The starting design is a nanobody that sits against a mostly helical face of its target, a response regulator transcription factor from Burkholderiales. Every structure and outcome here is a computer prediction, and none comes from a laboratory measurement.

Target sequence: MTPVLHLVDDDLGFRRALARLLRALGHTVQEYGSAQEFLAVPSPAAGCLLLDVHMPGLSGLDLQARLAPHADSLPVIFITGQGDIPMSVRAIRAGAEDFLTKPVGRVVLVEAIERALARAERARATQERQAARAQLLARLSAREHEVALLLARGWLNKQVAAALGTTERTVKAHRSRIMEKLAIRSAVELARLLDQA

Starting nanobody: QLQLVESGGGLVQPGGSLRLSCEASGFTFSYLNMGWYRQAPGKQRELVAFIYRHGNALYADSVKGRFTISRDNAKNTVYLQMNSLRPEDTAIYYCAAHNYSSGRFSRYWGKGTPVTVSS

Here is the predicted structure of the unmutated complex.
């Protein structure tokens, strides 16, 4: 799916002109007249958010705060007619990718969009790796998971057996199943898999 | 695999010209947006010129009127013609390929080609 530029600005004239420019350059754009209109979308498409600061009702900074858990997966670029240095510093410290003042230079805008899309893709790739890792680990039984955690710490089968109140033979059997289920060959690979959160 | 190879950098006197080339391999080139970036010592990498797959071009204000980006889809190559060079243009110039059409965004960098503008 092509990344979507989510453009949130209550100024109809500016919003439509900017959306037309971005579409003519080859971007996919979805427009919103308010922060509330954006929040009504249950699962916004992957991309980034182009956001005005001063809007009736919820401000752009209010929207940024509500989206804070998603700052890396849906990065924010502020585009505003009324920006000052302290406001821009606060926005950046809160996780915004950039803070741009109107009128916006086209190259400055494109560069900010490219940085935001790269940030979003890194977060998406990390989330996909974490989901795939979770699916692999879900193949382990509860007991196999306990054994895997201790083996990943570098414990010997004897030590694992003692800690779990079982035999070395049982630990060896679990070790073999763990390696097979996870498609790995060593305790080093197991430790690497379990350390990746 | 995917590669971007820049060439054409070097030493030039102020007021001179250079033409940078970036050949892309392993891509479907006609689907790419292409950019030239530069990084001077102690400064952040900045976008200098950008060309969309359909030929629309954008330039940083500092180079507008002096630099021209172009593409040759038959040769899988993007060019940067740099005229009226100034000492401030001294930097490592990087080619970048931007692909939006693969179902995911991806950006690839070349290794860079140094440009020095000095008497």
């Amino acid at each position: 799916m092509t990344p979507v530029l989510h453009l949130v600005d209550d100024d109809l004239g500016f919003r439509r002109a900017l959306a037309r420019l971005l579409r003519a350059l080859g971007h996919t754009v979805q427009e919103y007249g308010s922060a509330q209109e954006f929040l009504a979308v249950p699962s916004p498409a992957a991309g980034c958010l182009l956001l005005d600061v001063h809007m009736p009702g919820l401000s752009g900074l209010d929207l940024q705060a509500r989206l804070a858990p998603h700052a890396d997966s849906l990065p924010v670029i502020f585009i505003t007619g009324q920006g000052d240095i302290p406001m821009s510093v606060r926005a950046i410290r809160a996780g915004a990718e950039d803070f741009l003042t109107k009128p916006v230079g086209r190259v400055v805008l494109v560069e900010a969009i490219e940085r935001a899309l790269a940030r979003a893709e890194r977060a998406r790739a990390t989330q996909e790796r974490q989901a795939a890792r979770a699916q692999l680990l879900a193949r382990l039984s509860a007991r196999e998971h306990e054994v895997a955690l201790l083996l990943a710490r570098g414990w010997l089968n004897k030590q694992v057996a003692a800690a779990l109140g079982t035999t070395e033979r049982t630990v060896k059997a679990h070790r073999s199943r763990i390696m097979e289920k996870l498609a790995i060959r060593s305790a080093v690979e197991l430790a690497r898999l379990l350390d990746q959160a | 695999q995917l590669q971007l190879v820049e060439s054409g950098g070097g030493l030039v006197q102020p007021g001179g010209s250079l033409r940078l080339s970036c050949e892309a391999s392993g891509f479907t080139f006609s689907y790419l947006n292409m950019g030239w970036y530069r990084q001077a010592p102690g400064k952040q990498r900045e976008l200098v010129a950008f060309i969309y797959r359909h030929g629309n071009a954008l330039y940083a204000d500092s180079v507008k009127g002096r630099f021209t980006i172009s593409r040759d889809n038959a040769k899988n190559t993007v060019y940067l013609q740099m005229n009226s060079l100034r000492p401030e243009d001294t930097a490592i110039y990087y080619c970048a390929a931007h692909n939006y059409s693969s179902g995911r965004f991806s950006r690839y960098w070349g290794k860079g080609t140094p440009v020095t503008v000095s008497s």

Residues are numbered sequentially along each chain, without an antibody numbering scheme. The binder's CDR2 loop lies against target residues Ala24, Leu25, His27, Arg106 and Val110, while its framework Leu47 rests on target Val107 and Glu111. In CDR3, His98, Tyr100 and Phe105 gather around target Glu114, and Arg104 reaches target Glu121 and Glu128. Every mutation is made in the binder, on the best design so far, called the template.

Problem: Tyr52 lies against target Leu25 and hydrogen-bonds to His27, while Arg104 forms salt bridges with target Glu121 and Glu128. Does mutating Tyr52 to Trp and Arg104 to His make the binder less effective in the prediction?

Solution: Yes, it is predicted to be less effective. No reliable pose emerges. Histidine is shorter than arginine and mostly neutral, so it probably gives up the salt bridges, but either mutation could be responsible.

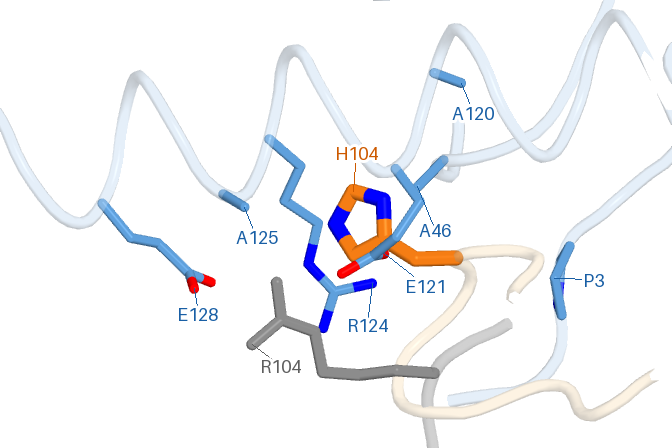
Arg104 to His, overlaid on the template's pose near target Glu121, Arg124 and Glu128, with the old side chain gray, the new one orange and target residues blue. The close-ups each come from a single predicted structure, whose polar contacts are dashed; the text counts only contacts that most of the models share.

Problem: Phe50 rests on target Val110, and Arg104 pairs with target Glu121 and Glu128. Is a design with Phe50 to Tyr and Arg104 to Trp expected to bind better or worse than the template?

Solution: Worse; predicted binding drops. The binder's placement is uncertain. A hydroxyl added at a nonpolar contact and the loss of a positive charge are both plausible costs.

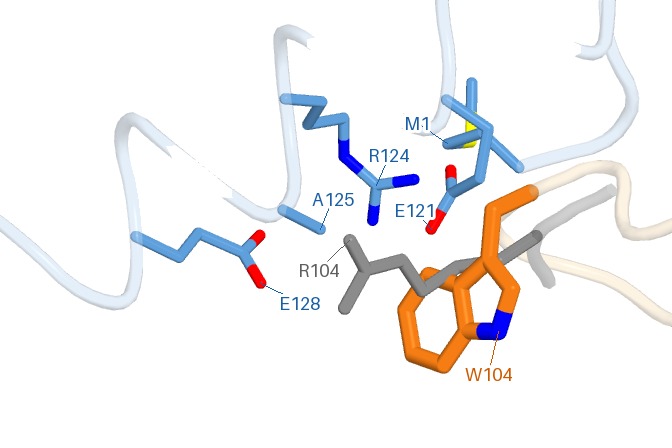
Arg104 to Trp beside target Glu121, Arg124 and Glu128.

Problem: True or false: Phe50 to Trp alone, at the contact with target Val110, changes predicted binding very little.

Solution: False; predicted binding deteriorates. There is no dependable pose to inspect, but the larger double ring may not fit where phenylalanine does.

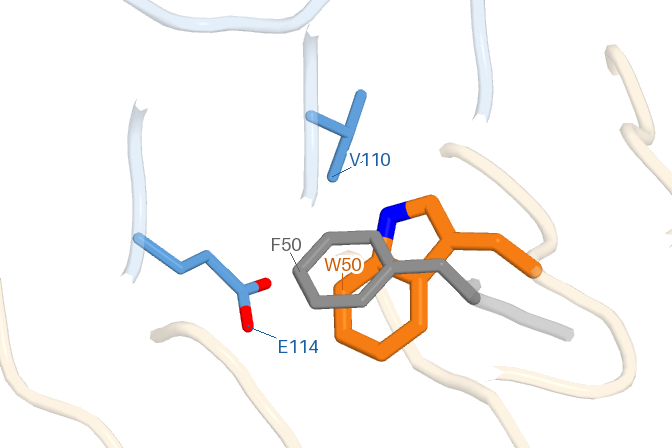
Phe50 to Trp near target Val110 and Glu114.

Problem: Tyr52 hydrogen-bonds to target His27, and His98 to target Glu114. Does combining Tyr52 to Met with His98 to Asn strengthen, weaken or preserve modelled binding?

Solution: It weakens it, by this estimate, and leaves the pose unresolved. Methionine lacks tyrosine's hydroxyl, and asparagine may fall short of Glu114, though the two effects cannot be separated.

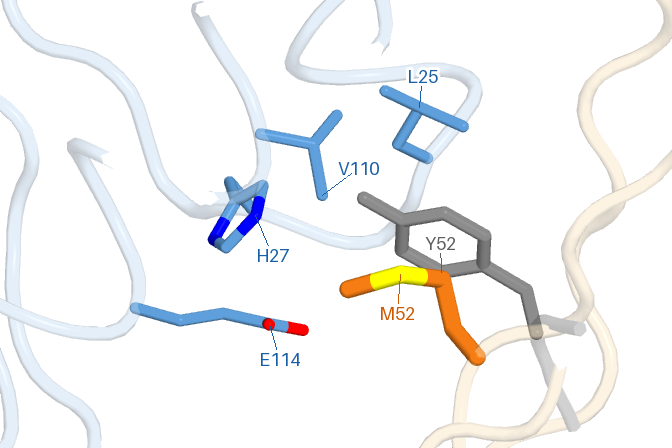
Tyr52 to Met near target Leu25 and His27.

Problem: Tyr100 touches target His27 and Leu117 and hydrogen-bonds to Glu114, while Arg104 bridges to target Glu121 and Glu128. Is Tyr100 to Phe with Arg104 to Ser a gain or a loss?

Solution: Seemingly a loss for predicted binding, with no trustworthy placement. The pair removes a hydroxyl and a positive charge, both of which probably suit this acidic surface.

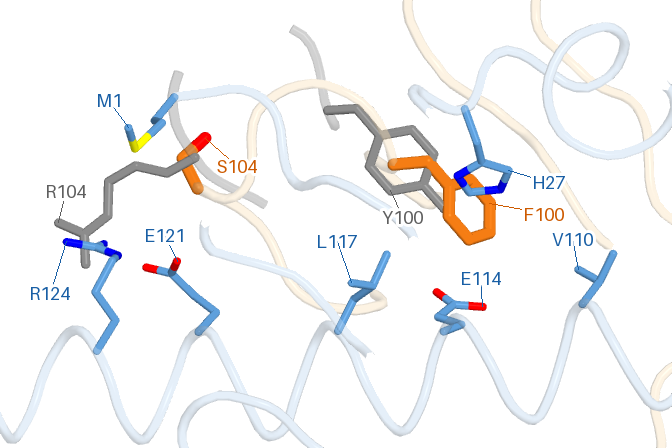
Tyr100 to Phe and Arg104 to Ser, with target His27, Glu114, Leu117 and Glu121.

Problem: Does Tyr100 to Trp alone, among target His27, Glu114 and Leu117, make the modelled binder less effective?

Solution: Yes, it is computed to be less effective, and its position is unclear. Tryptophan is still aromatic, but its bulk may crowd this site.

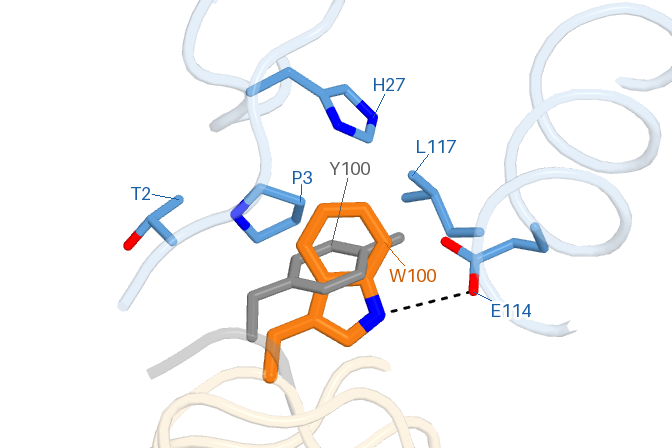
Tyr100 to Trp among target Pro3, His27, Glu114 and Leu117.

Problem: His54, in CDR2, makes no lasting contact with the target. Should we expect His54 to Asn to bind better or worse?

Solution: Far better; predicted binding improves greatly, and this design becomes the template. Asn54 hydrogen-bonds to the backbone of target Ala24, and binder Phe50 gains a contact with target Glu114. The compact amide probably helps fasten CDR2 alongside binder Asn56, which bonds to the same residue's backbone.

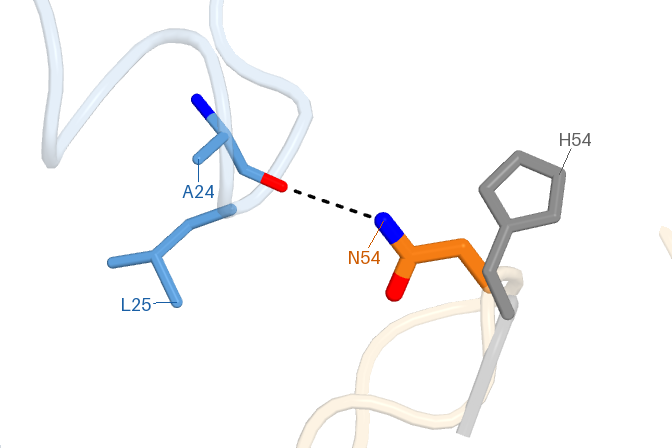
His54 to Asn beside target Ala24 and Leu25.

Problem: Arg104 pairs with target Glu121 and Glu128, and Phe105 covers target Glu114, Leu117 and Ala118. True or false: Arg104 to Lys with Phe105 to Val changes little.

Solution: False; computed binding deteriorates. Lys104 touches Glu121 without either salt bridge, and Val105 reaches only Leu117, although binder Tyr37 now meets target Glu111. Keeping charge and hydrophobicity seems insufficient when both side chains lose reach.

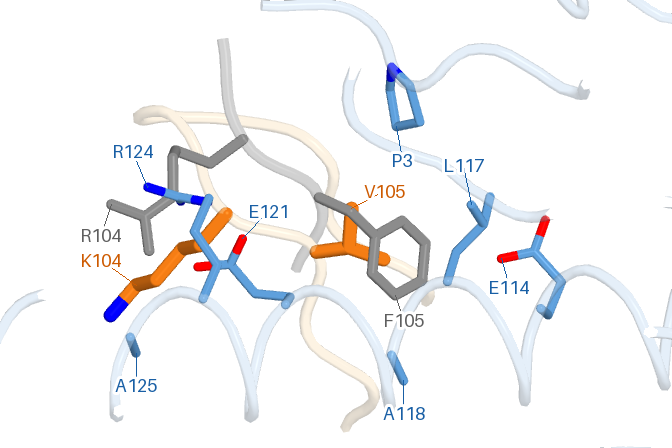
Arg104 to Lys and Phe105 to Val, with target Glu114, Leu117, Ala118 and Glu121.

Problem: Asn54 bonds to the backbone of target Ala24. Does Asn54 to Trp strengthen, weaken or preserve predicted binding?

Solution: It weakens it greatly, by this estimate, and no convincing pose remains. Since histidine also does much worse than asparagine, this position appears to favor a small amide over a ring.

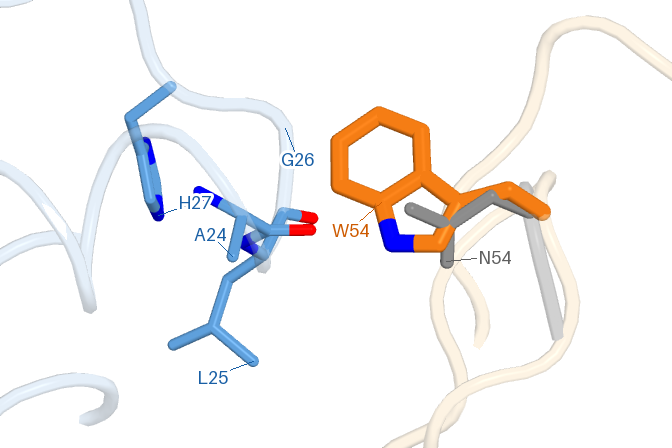
Asn54 to Trp, overlaid on the template's pose near target Ala24, Leu25, Gly26 and His27.

Problem: Phe105 lies across target Glu114, Leu117 and Ala118. Is Phe105 to Tyr a gain or a loss?

Solution: Seemingly a gain in predicted binding, and it joins Asn54 in the template. Tyr105 keeps the ring's contacts and adds a hydrogen bond to Glu114. The benefit likely comes from giving that carboxylate another donor without sacrificing packing.

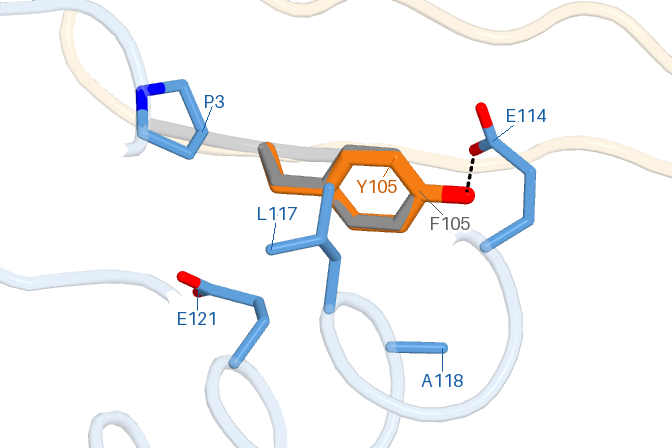
Phe105 to Tyr beside target Glu114, Leu117 and Ala118.

Problem: Tyr59, in CDR2, only grazes target Val107, and Ser102, in CDR3, has no persistent target partner. Does Tyr59 to Val with Ser102 to Gly make the modelled binder less effective?

Solution: No, it is predicted to be more effective, and both mutations enter the template. Val59 still grazes Val107, Gly102 brushes target Met1, and binder Leu58 loses its contact with target Val110. These contacts do not explain the gain. Glycine may ease the loop's turn, but neither mutation is tested alone.

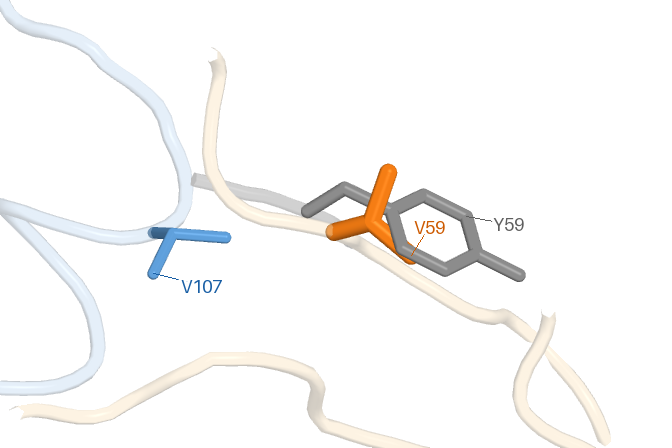
Tyr59 to Val near target Val107.

Problem: Tyr52 still rests on target Leu25 and hydrogen-bonds to His27. Is Tyr52 to Trp, on its own, expected to bind better or worse?

Solution: Far worse; predicted binding drops sharply, and the binder cannot be placed with confidence. The broader ring probably cannot reproduce tyrosine's fit or the position of its hydroxyl.

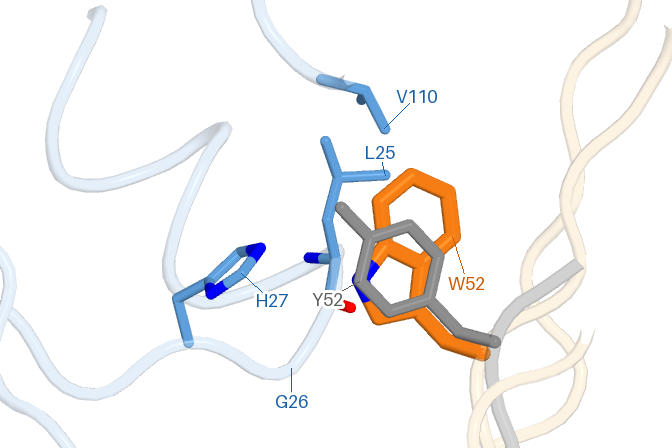
Tyr52 to Trp near target Leu25, His27 and Val110.

Problem: In this template, Tyr100 touches target Pro3, His27, Glu114 and Leu117, and hydrogen-bonds to Glu114. True or false: Tyr100 to Asn changes predicted binding very little.

Solution: True; the prediction is about the same, and the template keeps Tyr100. Asn100 retains only the Pro3 contact, so the contacts do not account for this tolerance. Perhaps binder His98 and Tyr105 engage Glu114 well enough. Tryptophan's earlier loss may reflect its bulk or the different template.

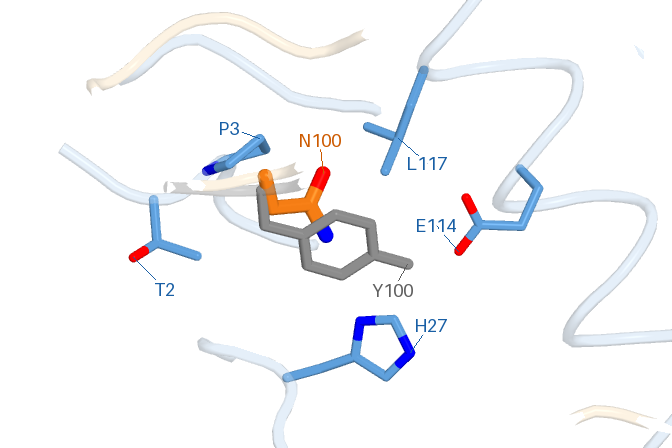
Tyr100 to Asn with target Pro3, His27, Glu114 and Leu117.

Problem: Tyr52 holds target Leu25 and His27, while Arg107, in CDR3, skims target Glu114, Arg115 and Ala118. Does Tyr52 to Thr with Arg107 to Lys strengthen, weaken or preserve computed binding?

Solution: It weakens it greatly, by this estimate. The binder adopts another pose, with Thr52 hydrogen-bonding to target Asp98 and Lys107 making no consistent contact. Threonine may be too short to hold the original site, though the lysine could contribute.

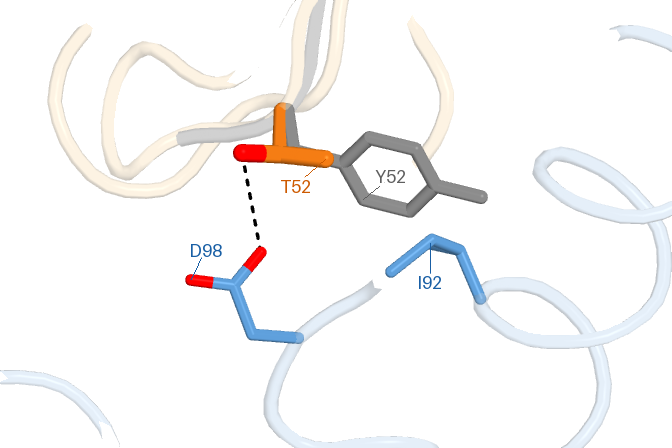
Tyr52 to Thr near target Ile92 and Asp98, with the template overlaid on the new pose.

Problem: Arg104 pairs with target Glu121 and Glu128, close to the like charge of target Arg124, and Tyr105 bonds to target Glu114. Is Arg104 to Glu with Tyr105 to Ile a gain or a loss?

Solution: Seemingly a large loss for predicted binding. Glu104 hardly reaches Glu121, and Ile105 meets target Pro3, Leu117 and Glu121 but leaves Glu114. Binder Leu58 regains target Val110, but Asn54 loses its bond to target Ala24, and Tyr100 its contact with target His27. Repulsion between glutamates and the missing hydroxyl may both matter.

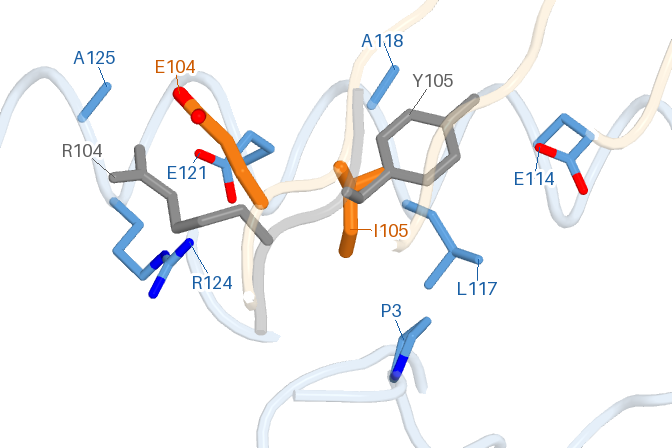
Arg104 to Glu and Tyr105 to Ile, with target Glu114, Leu117, Glu121 and Arg124.

Problem: Phe50 lies on target Val110 and Glu114, and Tyr52 on target Leu25 and His27. Does Phe50 to Tyr with Tyr52 to Leu make the modelled binder less effective?

Solution: Yes, it is predicted to be far less effective. Tyr50 keeps only Val110, and Leu52 only Leu25. Binder Tyr37 gains a hydrogen bond to Glu114 while Tyr100 loses its own, and both Asn54 and Asn56 lose their bonds to target Ala24. Together, the mutations seem to unseat CDR2.

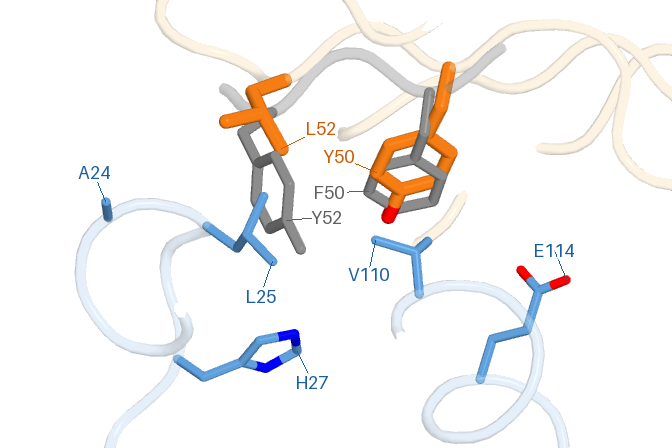
Phe50 to Tyr and Tyr52 to Leu, with target Ala24, Leu25, His27, Val110 and Glu114.

Problem: Phe50 contacts target Val110 and Glu114, and Tyr105 hydrogen-bonds to that glutamate. Should Phe50 to Arg with Tyr105 to Phe be expected to bind better or worse?

Solution: Far worse; predicted binding falls steeply, with no credible pose. Restoring Phe105 removes a useful hydroxyl, but earlier templates hold their pose with that residue. This casts suspicion, without proof, on placing a charged arginine against nonpolar Val110.

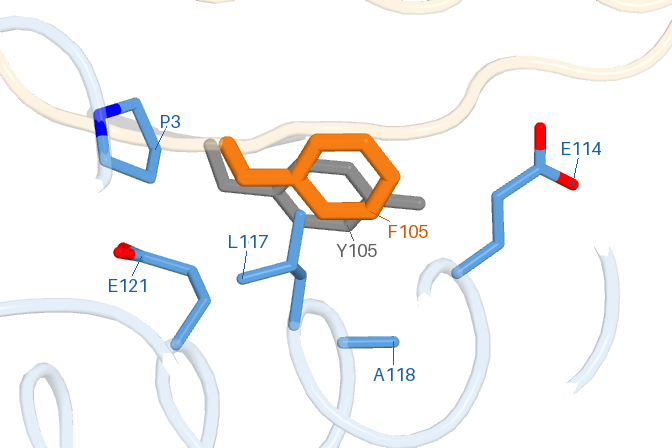
Tyr105 to Phe beside target Glu114, Leu117 and Ala118.

Problem: Gly103, in CDR3, makes a backbone hydrogen bond to target Arg124. True or false: Gly103 to Asp changes computed binding very little.

Solution: True; predicted binding is about the same, and the template keeps Gly103. The backbones of Asp103 and Gly102 now bond to that of target Met1, and binder Leu47 gains a backbone hydrogen bond to target Glu111. These may simply offset the lost bond to Arg124.

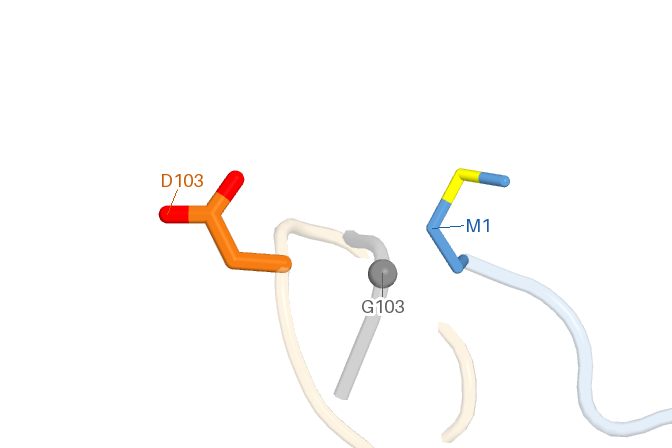
Gly103 to Asp beside target Met1.

The best design overall carries His54 to Asn, Tyr59 to Val, Ser102 to Gly and Phe105 to Tyr. It is predicted to bind far better than the starting design, and its interface is modelled with confidence.

Final sequence: QLQLVESGGGLVQPGGSLRLSCEASGFTFSYLNMGWYRQAPGKQRELVAFIYRNGNALVADSVKGRFTISRDNAKNTVYLQMNSLRPEDTAIYYCAAHNYSGGRYSRYWGKGTPVTVSS

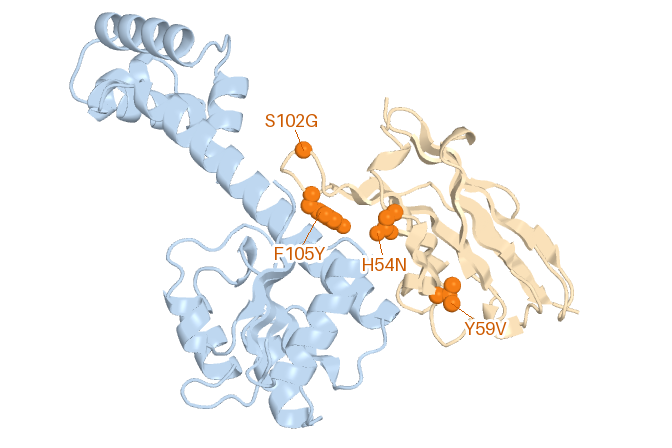
The final complex, with the target pale blue, the binder pale orange and the side chains that differ from the start as orange spheres.

Against this target, the predictions favor a closely fitted CDR2: Phe50 on target Val110 and Glu114, Tyr52 offering a ring to target Leu25 and a hydrogen bond to His27, and the small amides of Asn54 and Asn56 at the backbone of target Ala24. In CDR3, they favor His98 and Tyr105 as hydrogen-bond partners for target Glu114, with the tyrosine ring covering Leu117 and Ala118. They also appear to favor the long, positive Arg104 near target Glu121 and Glu128, although it is only ever changed alongside another residue. Binder Val59 and Gly102 are favored as a pair, and there is room for asparagine at position 100 or aspartate at 103.

The predictions argue against tryptophan at binder positions 50, 52, 54 and 100. With less certainty, because the mutations come in pairs, they also discourage removing the ring at 52 or 105, adding a hydroxyl or charge at 50, and giving up the salt bridges at 104.